# Side-chain replacements in a nanobody against a YbaB/EbfC family protein

Target, a YbaB/EbfC DNA-binding family protein from Catellatospora: MFGDPEEGYRRVDDWQAAIEARAARARELAQRQSELGATVSVAEGSVTATVDHSGRLTTLKLDDRVRGWSLEKLSRTVIEANDAARQAVRTQLDQLIDEAGLRDAP

Starting binder, a 124-residue nanobody (VHH): QVQLVESGGGLVQPGGSLRLSCAASGFTLSDYNVAWFRQAPGKEREGVSWLNSLLGSTTYVDSVKDRFTISRHNANNTVYLQMNMLKPEDTAIYYCAAIPPTFYSRGTSGYKYWGQGTQVTVSS

Predicted structure:
């Protein structure tokens, strides 16, 4: 004999509500992540790079000191700054995810 | 003891000015990125102004651009928010917050230190 039809309908509604709540929470987490970024300076302030939450380079500031550098040194140092900024934002994103996970703990 | 303390809030008429102070103790504020947030009654805390110490740049939310100015005075370990042409919509509790200089956040996530807030009321 099969279960109560209204109980089956209520279980489907419960699953739908749970799916929607999880989706809303995921959108909130994504919004909070999208607000984060990192700025890193290397070579004693000569090169400063900012990346957003996706790791995209959004600002690059070069101090006047770099005018005396070779193009090869400048290029290498820009990559160093970009890599450091990407690692920093990844660390911040990991911390945000850990904080969100701790809020779900019993 | 590490602390941020806001001051300078009060009651002011529309069109008036106030200068908020955010004084740090127990750490060097110029080693941090600093932001001002505000929270109006019944609303979420929102960012107002940001100072990026490594870039030496300032940014503002559109609604306060050209009216508010964030500045830093390293000698007294203090950041200021000069608020001009105040409107009733600027009524809120204003908070300063500090985040390590390698990070920024346009929202409240990631800020390590928060002040207790100072009330600004713009009313006739």
């Amino acid at each position: 004999m099969f279960g109560d039809p209204e109980e089956g309908y209520r279980r489907v509604d419960d699953w739908q509500a749970a799916i929607e709540a999880r989706a809303a929470r995921a959108r909130e987490l994504a919004q909070r992540q999208s607000e984060l970024g990192a700025t890193v300076s290397v070579a004693e302030g000569s090169v400063t790079a900012t990346v957003d939450h996706s790791g995209r380079l959004t600002t690059l500031k070069l101090d006047d000191r770099v005018r005396g550098w070779s193009l090869e040194k400048l290029s290498r140092t820009v990559i160093e700054a970009n890599d450091a900024a990407r690692q920093a934002v990844r660390t911040q994103l990991d911390q945000l995810i850990d904080e969100a996970g701790l809020r779900d703990a019993p | 003891q590490v602390q941020l303390v806001e001051s300078g809030g009060g009651l002011v008429q529309p069109g008036g000015s106030l200068r908020l102070s955010c004084a740090a103790s127990g750490f060097t504020l110029s080693d941090y990125n600093v932001a001002w947030f505000r929270q109006a009654p019944g609303k979420e805390r929102e960012g107002v102004s940001w100072l990026n110490s490594l870039l030496g740049s300032t940014t503002y939310v559109d609604s306060v651009k050209d009216r508010f100015t964030i500045s830093r005075h390293n000698a007294n370990n203090t950041v200021y928010l000069q608020m001009n042409m105040l409107k009733p919509e600027d009524t809120a509790i204003y908070y300063c917050a500090a985040i390590p200089p390698t990070f920024y956040s346009r929202g409240t996530s990631g800020y390590k230190y928060w002040g207790q807030g100072t009330q600004v009321t713009v009313s006739s």

Numbering is sequential along each chain and follows no antibody scheme. The site combines target strands with neighbouring helices. In the binder's CDR3, Thr102, Tyr104 and Arg106 form backbone-to-backbone hydrogen bonds with target Thr39, Gly37 and Glu35, respectively, while Phe103 and Ser109 reach the helices. CDR2 brings Asn52, Leu54 and Leu55 onto the strand surface around target Thr39.

All structures here are computational predictions, and all outcomes are calculated from their interfaces rather than measured. Each trial makes one replacement in the incumbent, the best design so far, and is compared with it.

## CDR3 along the target strand

Trial 1 makes S105P in the binder, where the serine only grazes target Glu35 and Leu36. The modelled interface deteriorates sharply, and the variant has no reliable placement on the target. Proline restricts the backbone and removes its amide hydrogen, which may disturb the pairing made by the residues on either side.

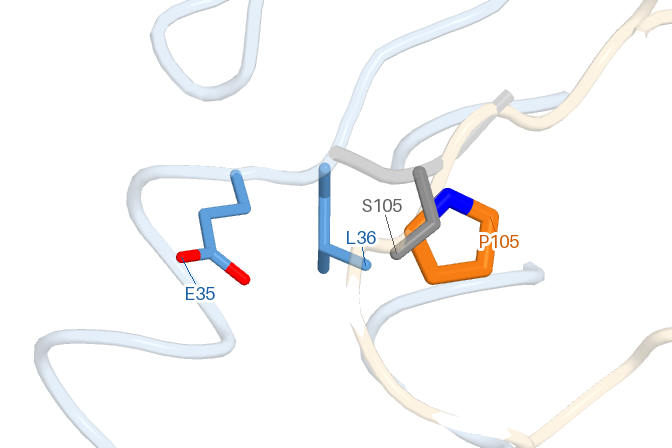
S105P beside target Glu35 and Leu36, with the old side chain in gray, the new one in orange and target residues in blue. Dashes in these pictures mark polar contacts in a single prediction; a bond that most other predictions lack is treated as absent in the text.

Trial 2, F103H, changes the ring that rests against target Ala88 and Gln92. It is expected to reduce affinity greatly. The prediction settles on no convincing arrangement, so new contacts cannot be read. A smaller, more polar ring may cover this helical patch poorly.

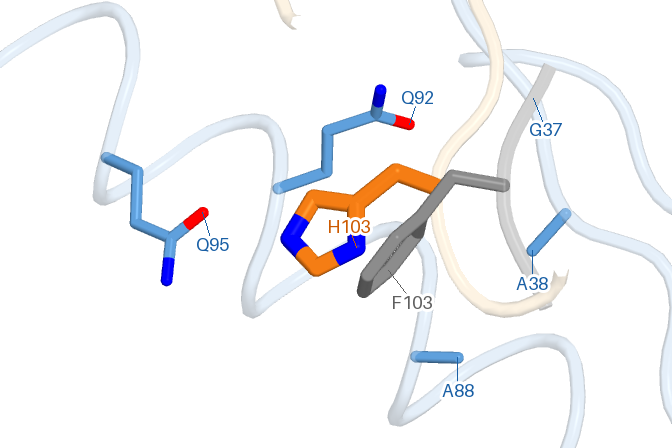
F103H laid onto the incumbent's pose, near target Gly37, Ala38, Ala88, Gln92 and Gln95.

Trial 3 is Y104W. The tyrosine lies against target Leu36, Gly37, Ala38 and Thr50, and its backbone pairs with Gly37. Predicted affinity is essentially unchanged, so tyrosine stays. Tryptophan keeps these contacts, reaches target Asp52 and hydrogen-bonds to the Ala38 backbone, yet the extra reach brings no evident benefit.

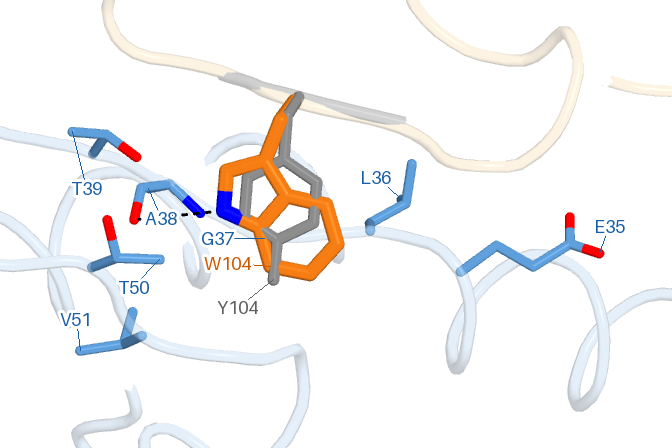
Y104W with target Glu35 through Thr39, Thr50 and Val51.

## The strand surface and the helical flank

Trial 4, L55I, alters a CDR2 leucine that sits against target Thr39, Thr48, Thr59 and Lys61 and has a backbone hydrogen bond to Lys61. The modelled interface deteriorates. Isoleucine keeps that bond and the packing with Thr48 and Lys61, but loses Thr39 and Thr59. Branching closer to the backbone seems to fit less well, despite similar hydrophobicity.

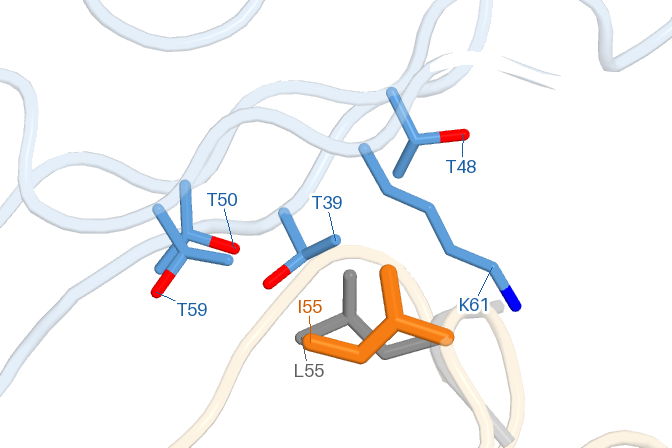
L55I among target Thr39, Thr48, Thr50, Thr59 and Lys61.

In trial 5, S109G removes the serine side chain at a position hydrogen-bonded to target Arg32. The replacement is expected to reduce affinity. Glycine makes only glancing contact with target Arg32 and Leu36, and the likely cost is a bond lost with nothing in its place.

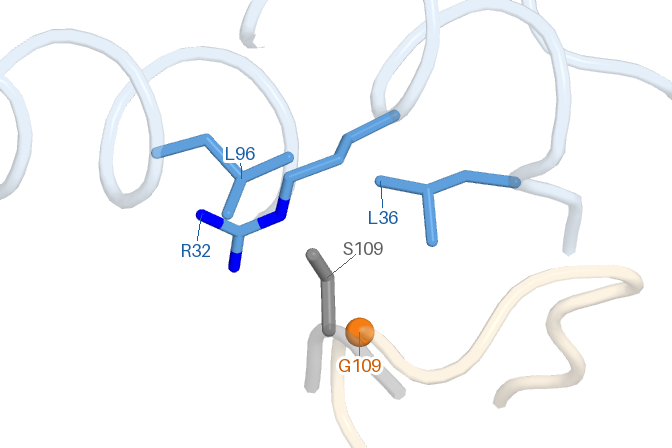
S109G near target Arg32, Leu36 and Leu96.

Trial 6 tests L54H, at a leucine that leans on target Thr39. The modelled interface deteriorates. Histidine still touches Thr39 and adds a hydrogen bond to its backbone, so the contacts do not explain the decline. One possibility is that the bond fails to repay the cost of removing water from a polar ring.

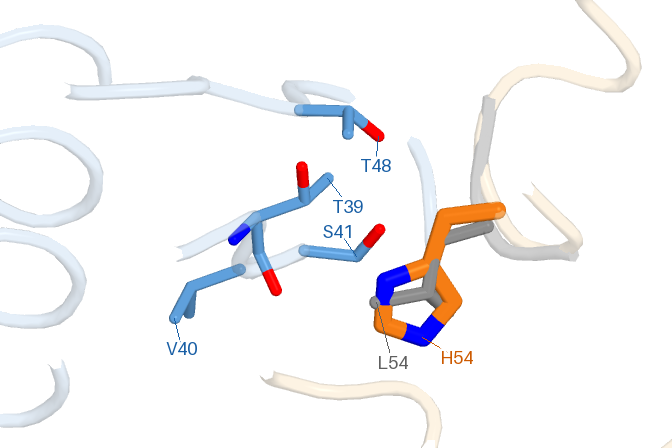
L54H beside target Thr39, Val40, Ser41 and Thr48.

Trial 7, N52K, replaces the asparagine that hydrogen-bonds to target Thr39. A large reduction in affinity is expected, and no dependable model of the complex emerges. Lysine is long and charged, and probably cannot reproduce the short amide's bonding geometry.

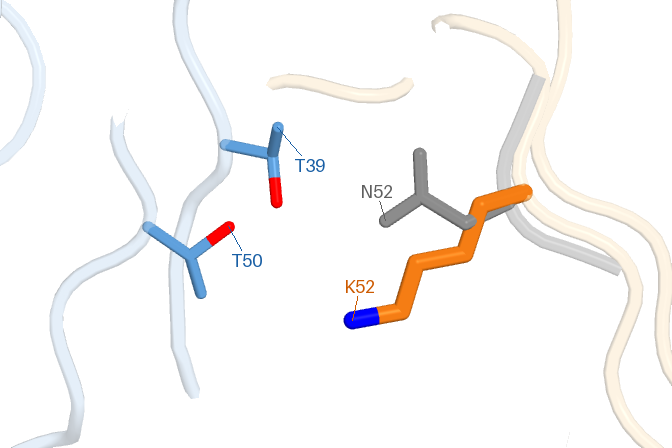
N52K laid onto the incumbent's pose, with target Thr39 and Thr50.

Trial 8 makes L55H, at the leucine spanning target Thr39, Thr48, Thr59 and Lys61. The modelled interface deteriorates severely, leaving the binder's position uncertain. Leucine plausibly suits the threonine methyl groups and the hydrocarbon part of lysine better than a flat, polar ring does.

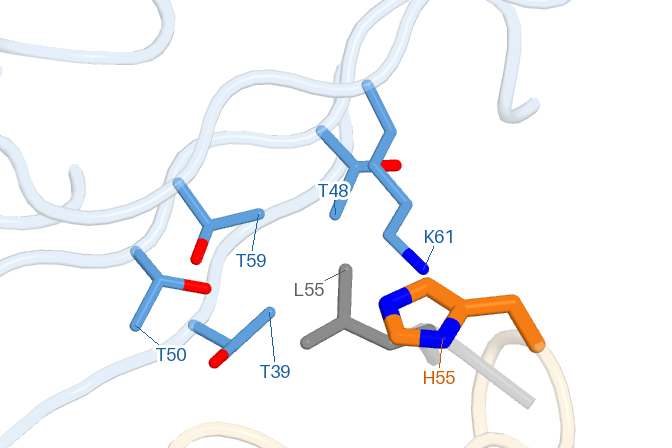
L55H with target Thr39, Thr48, Thr50, Thr59 and Lys61.

## The loops around target Gly37 and Thr39

Trial 9 introduces Y104H where tyrosine covers target Leu36, Gly37, Ala38 and Thr50. The modelled interface holds about level, and the starting design remains the incumbent. Histidine retains the backbone bond to Gly37 and contact with Gly37 and Ala38. Packing against Leu36 and Thr50 therefore looks dispensable from this position.

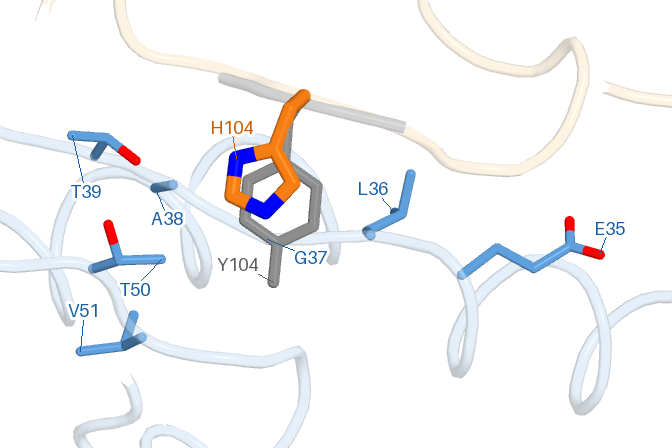
Y104H alongside target Glu35 through Thr39, Thr50 and Val51.

Trial 10, P101A, changes a CDR3 proline in marginal contact with target Thr39. It is expected to enhance affinity, and the variant becomes the incumbent. Alanine is just as peripheral, so direct contacts do not account for the gain. Removing the proline ring may let neighbouring binder Thr102 pair more comfortably with the target strand.

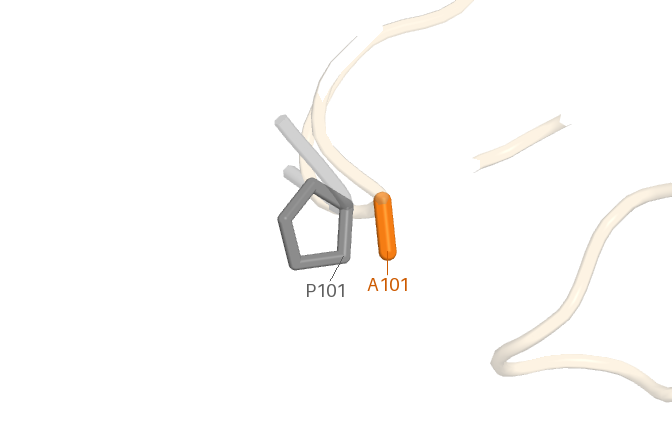
P101A, with no target residue close enough to be drawn.

Trial 11 adds a hydroxyl through F103Y, on the ring touching target Ala88 and Gln92. Expected affinity stays about the same, and phenylalanine is retained. Tyrosine meets the same residues. Taken with the histidine result, this suggests that the six-membered ring matters and the hydroxyl is merely tolerated.

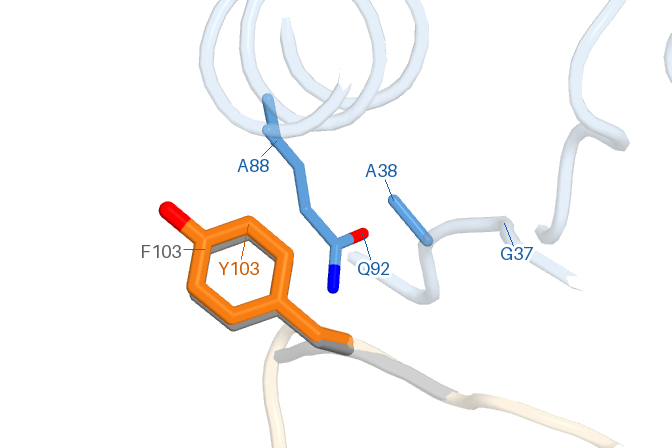
F103Y near target Gly37, Ala38, Ala88 and Gln92.

Trial 12 is L55Y, again at the leucine lying across target Thr39, Thr48, Thr59 and Lys61. The modelled interface deteriorates. Tyrosine keeps those packing partners and hydrogen-bonds to target Thr50, but the backbone bond to Lys61 disappears. Binder Asn52 also loses its bond to target Thr39, and binder Tyr104 its contact with target Ala38. The larger ring may shift the binder at its neighbours' expense.

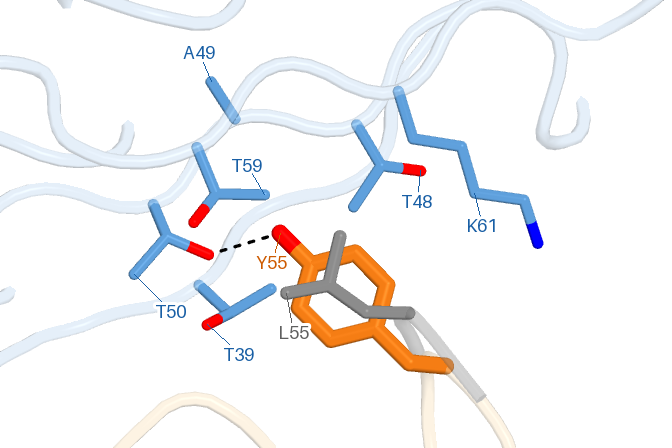
L55Y among target Thr39, Thr48, Ala49, Thr50, Thr59 and Lys61.

## CDR3 facing the helices

Trial 13, S109F, replaces the serine bonded to target Arg32. The modelled interface improves, and Phe109 joins Ala101 in the incumbent. The hydrogen bond is gone, but the ring lies against target Leu36, Gln95, Leu96 and Glu99, while binder Leu54 gains contact with target Ser41. Unlike glycine, phenylalanine appears to more than repay the lost bond by covering the leucines and the nonpolar parts of nearby side chains.

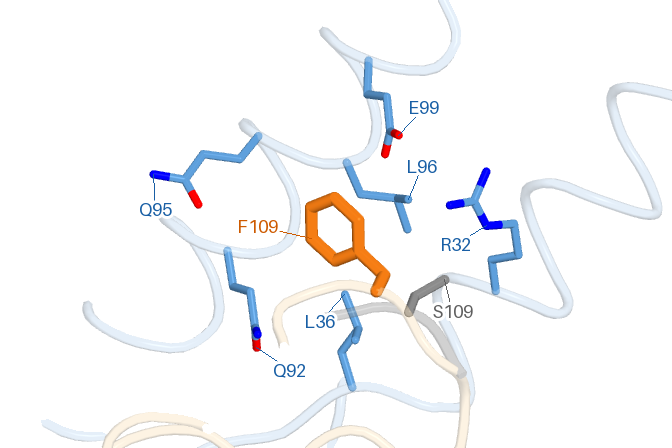
S109F with target Arg32, Leu36, Gln92, Gln95, Leu96 and Glu99.

Trial 14 repeats F103Y in this incumbent, where Phe103 still meets target Ala88 and Gln92. No appreciable change in affinity is predicted, and the replacement is not kept. Tyrosine again has the same partners, so the new ring at binder position 109 does not seem to alter the preference here.

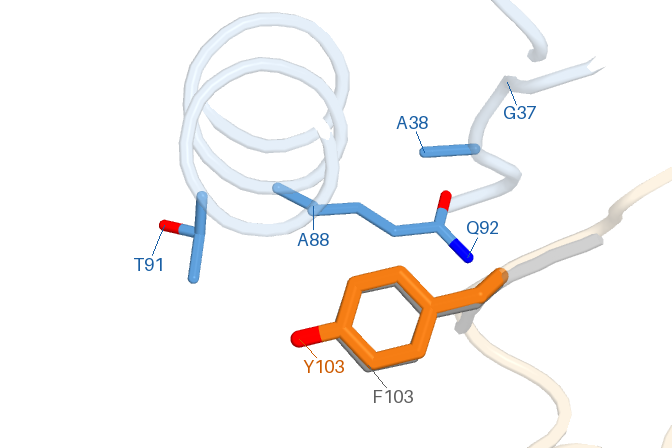
F103Y beside target Gly37, Ala38, Ala88, Thr91 and Gln92.

Trial 15 makes S105R, at the serine that lightly brushes target Glu35 and Leu36. This is expected to reduce affinity steeply. The complex is too uncertain to show whether arginine could pair with Glu35. A nearby opposite charge may be of little use if the loop has no room for a long side chain.

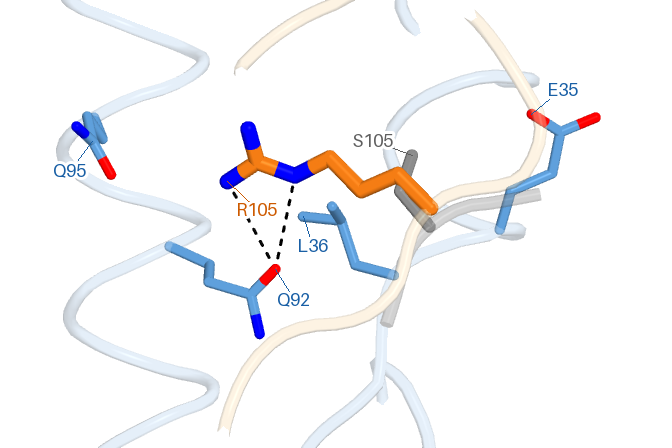
S105R near target Glu35, Leu36, Gln92 and Gln95.

Trial 16, F109L, exchanges the ring that contacts target Leu36, Gln95, Leu96 and Glu99. The modelled interface deteriorates greatly. Leucine reaches only target Arg32 and Leu96, and binder Leu54 loses its contact with target Ser41. Hydrophobicity alone seems insufficient, and the ring's breadth is probably what spans this patch.

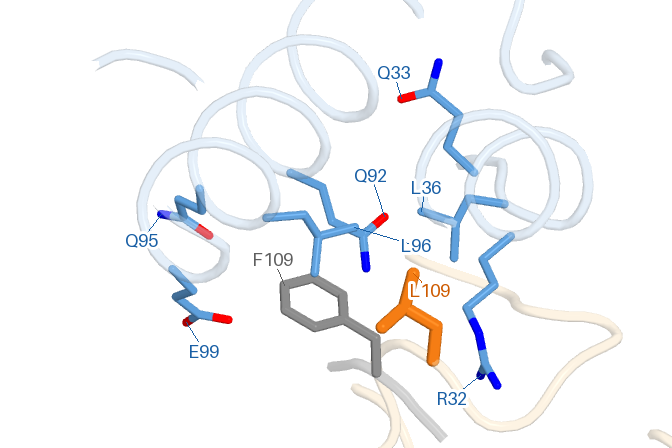
F109L among target Arg32, Gln33, Leu36, Gln92, Gln95, Leu96 and Glu99.

## Side chains beside target Leu36 and Gly37

Trial 17, Y104F, removes the hydroxyl from the tyrosine over target Leu36, Gly37, Ala38 and Thr50. Predicted affinity hardly moves, and the incumbent stands. Phenylalanine keeps contact with Leu36 and Gly37, along with the backbone bond. Every aromatic residue tried here preserves that bond, which may explain their similar outcomes.

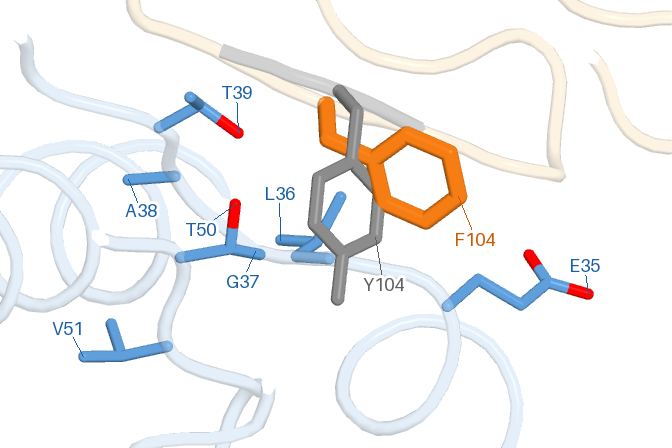
Y104F with target Glu35 through Thr39, Thr50 and Val51.

Trial 18 makes Y104T, at the same tyrosine covering target Leu36 through Ala38 and Thr50. The replacement is expected to enhance affinity and is carried forward. Threonine packs only against Gly37, keeps the backbone pairing and adds a hydrogen bond to the Gly37 backbone. Binder Leu54 loses its contact with target Ser41. The well-placed hydroxyl and threonine's preference for extended backbones may together outweigh the lost packing.

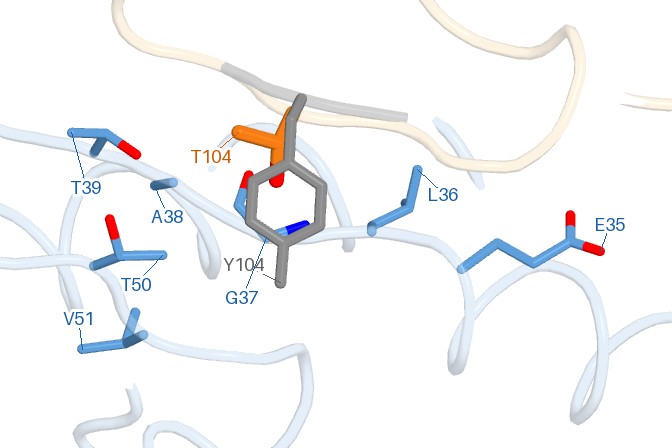
Y104T beside target Glu35 through Thr39, Thr50 and Val51.

Trial 19 tests S105L, where the serine now skims target Glu35, Leu36 and Gln92. The modelled interface deteriorates drastically, with no trustworthy binding geometry. Proline, arginine and leucine differ widely in chemistry yet fare alike, suggesting that this position depends on small size or on a loop shape that serine permits.

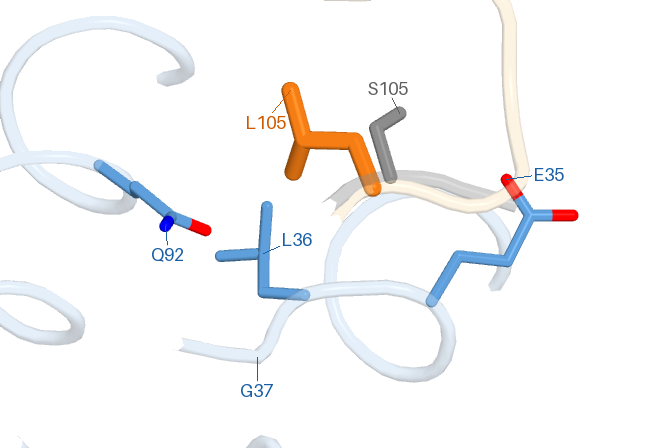
S105L near target Glu35, Leu36, Gly37 and Gln92.

## The whole interface

The best design overall carries P101A, Y104T and S109F. Its interface is predicted with confidence, and together the replacements are expected to enhance affinity greatly over the start.

Final binder: QVQLVESGGGLVQPGGSLRLSCAASGFTLSDYNVAWFRQAPGKEREGVSWLNSLLGSTTYVDSVKDRFTISRHNANNTVYLQMNMLKPEDTAIYYCAAIPATFTSRGTFGYKYWGQGTQVTVSS

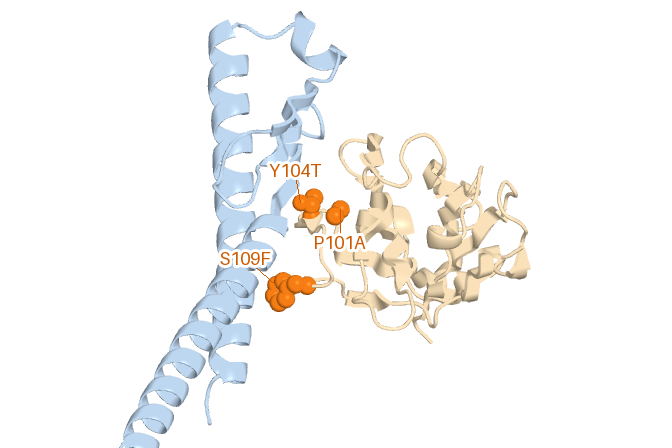
The final complex, with the target in pale blue, the binder in pale orange and the side chains that differ from the start as orange spheres.

Against this target, the predictions favor a CDR3 whose backbone at positions 102, 104 and 106 pairs with target Thr39, Gly37 and Glu35. They prefer threonine at binder position 104, where its hydroxyl can reach the target backbone and ring size makes little difference. Two positions with almost no contact also matter: alanine is favored over proline at 101, and serine over proline, arginine or leucine at 105.

Toward the helices, the models favor aromatic rings. Binder position 103 accepts phenylalanine or tyrosine against target Ala88 and Gln92, but histidine fares badly. Position 109 does best with phenylalanine across target Leu36, Gln95, Leu96 and Glu99, and less well with serine, glycine or leucine.

On the strand surface, the predictions favor keeping the short amide of binder Asn52 and the leucines at 54 and 55. They argue against lysine at 52, histidine at 54, and isoleucine, histidine or tyrosine at 55, even where the replacement offers a new hydrogen bond.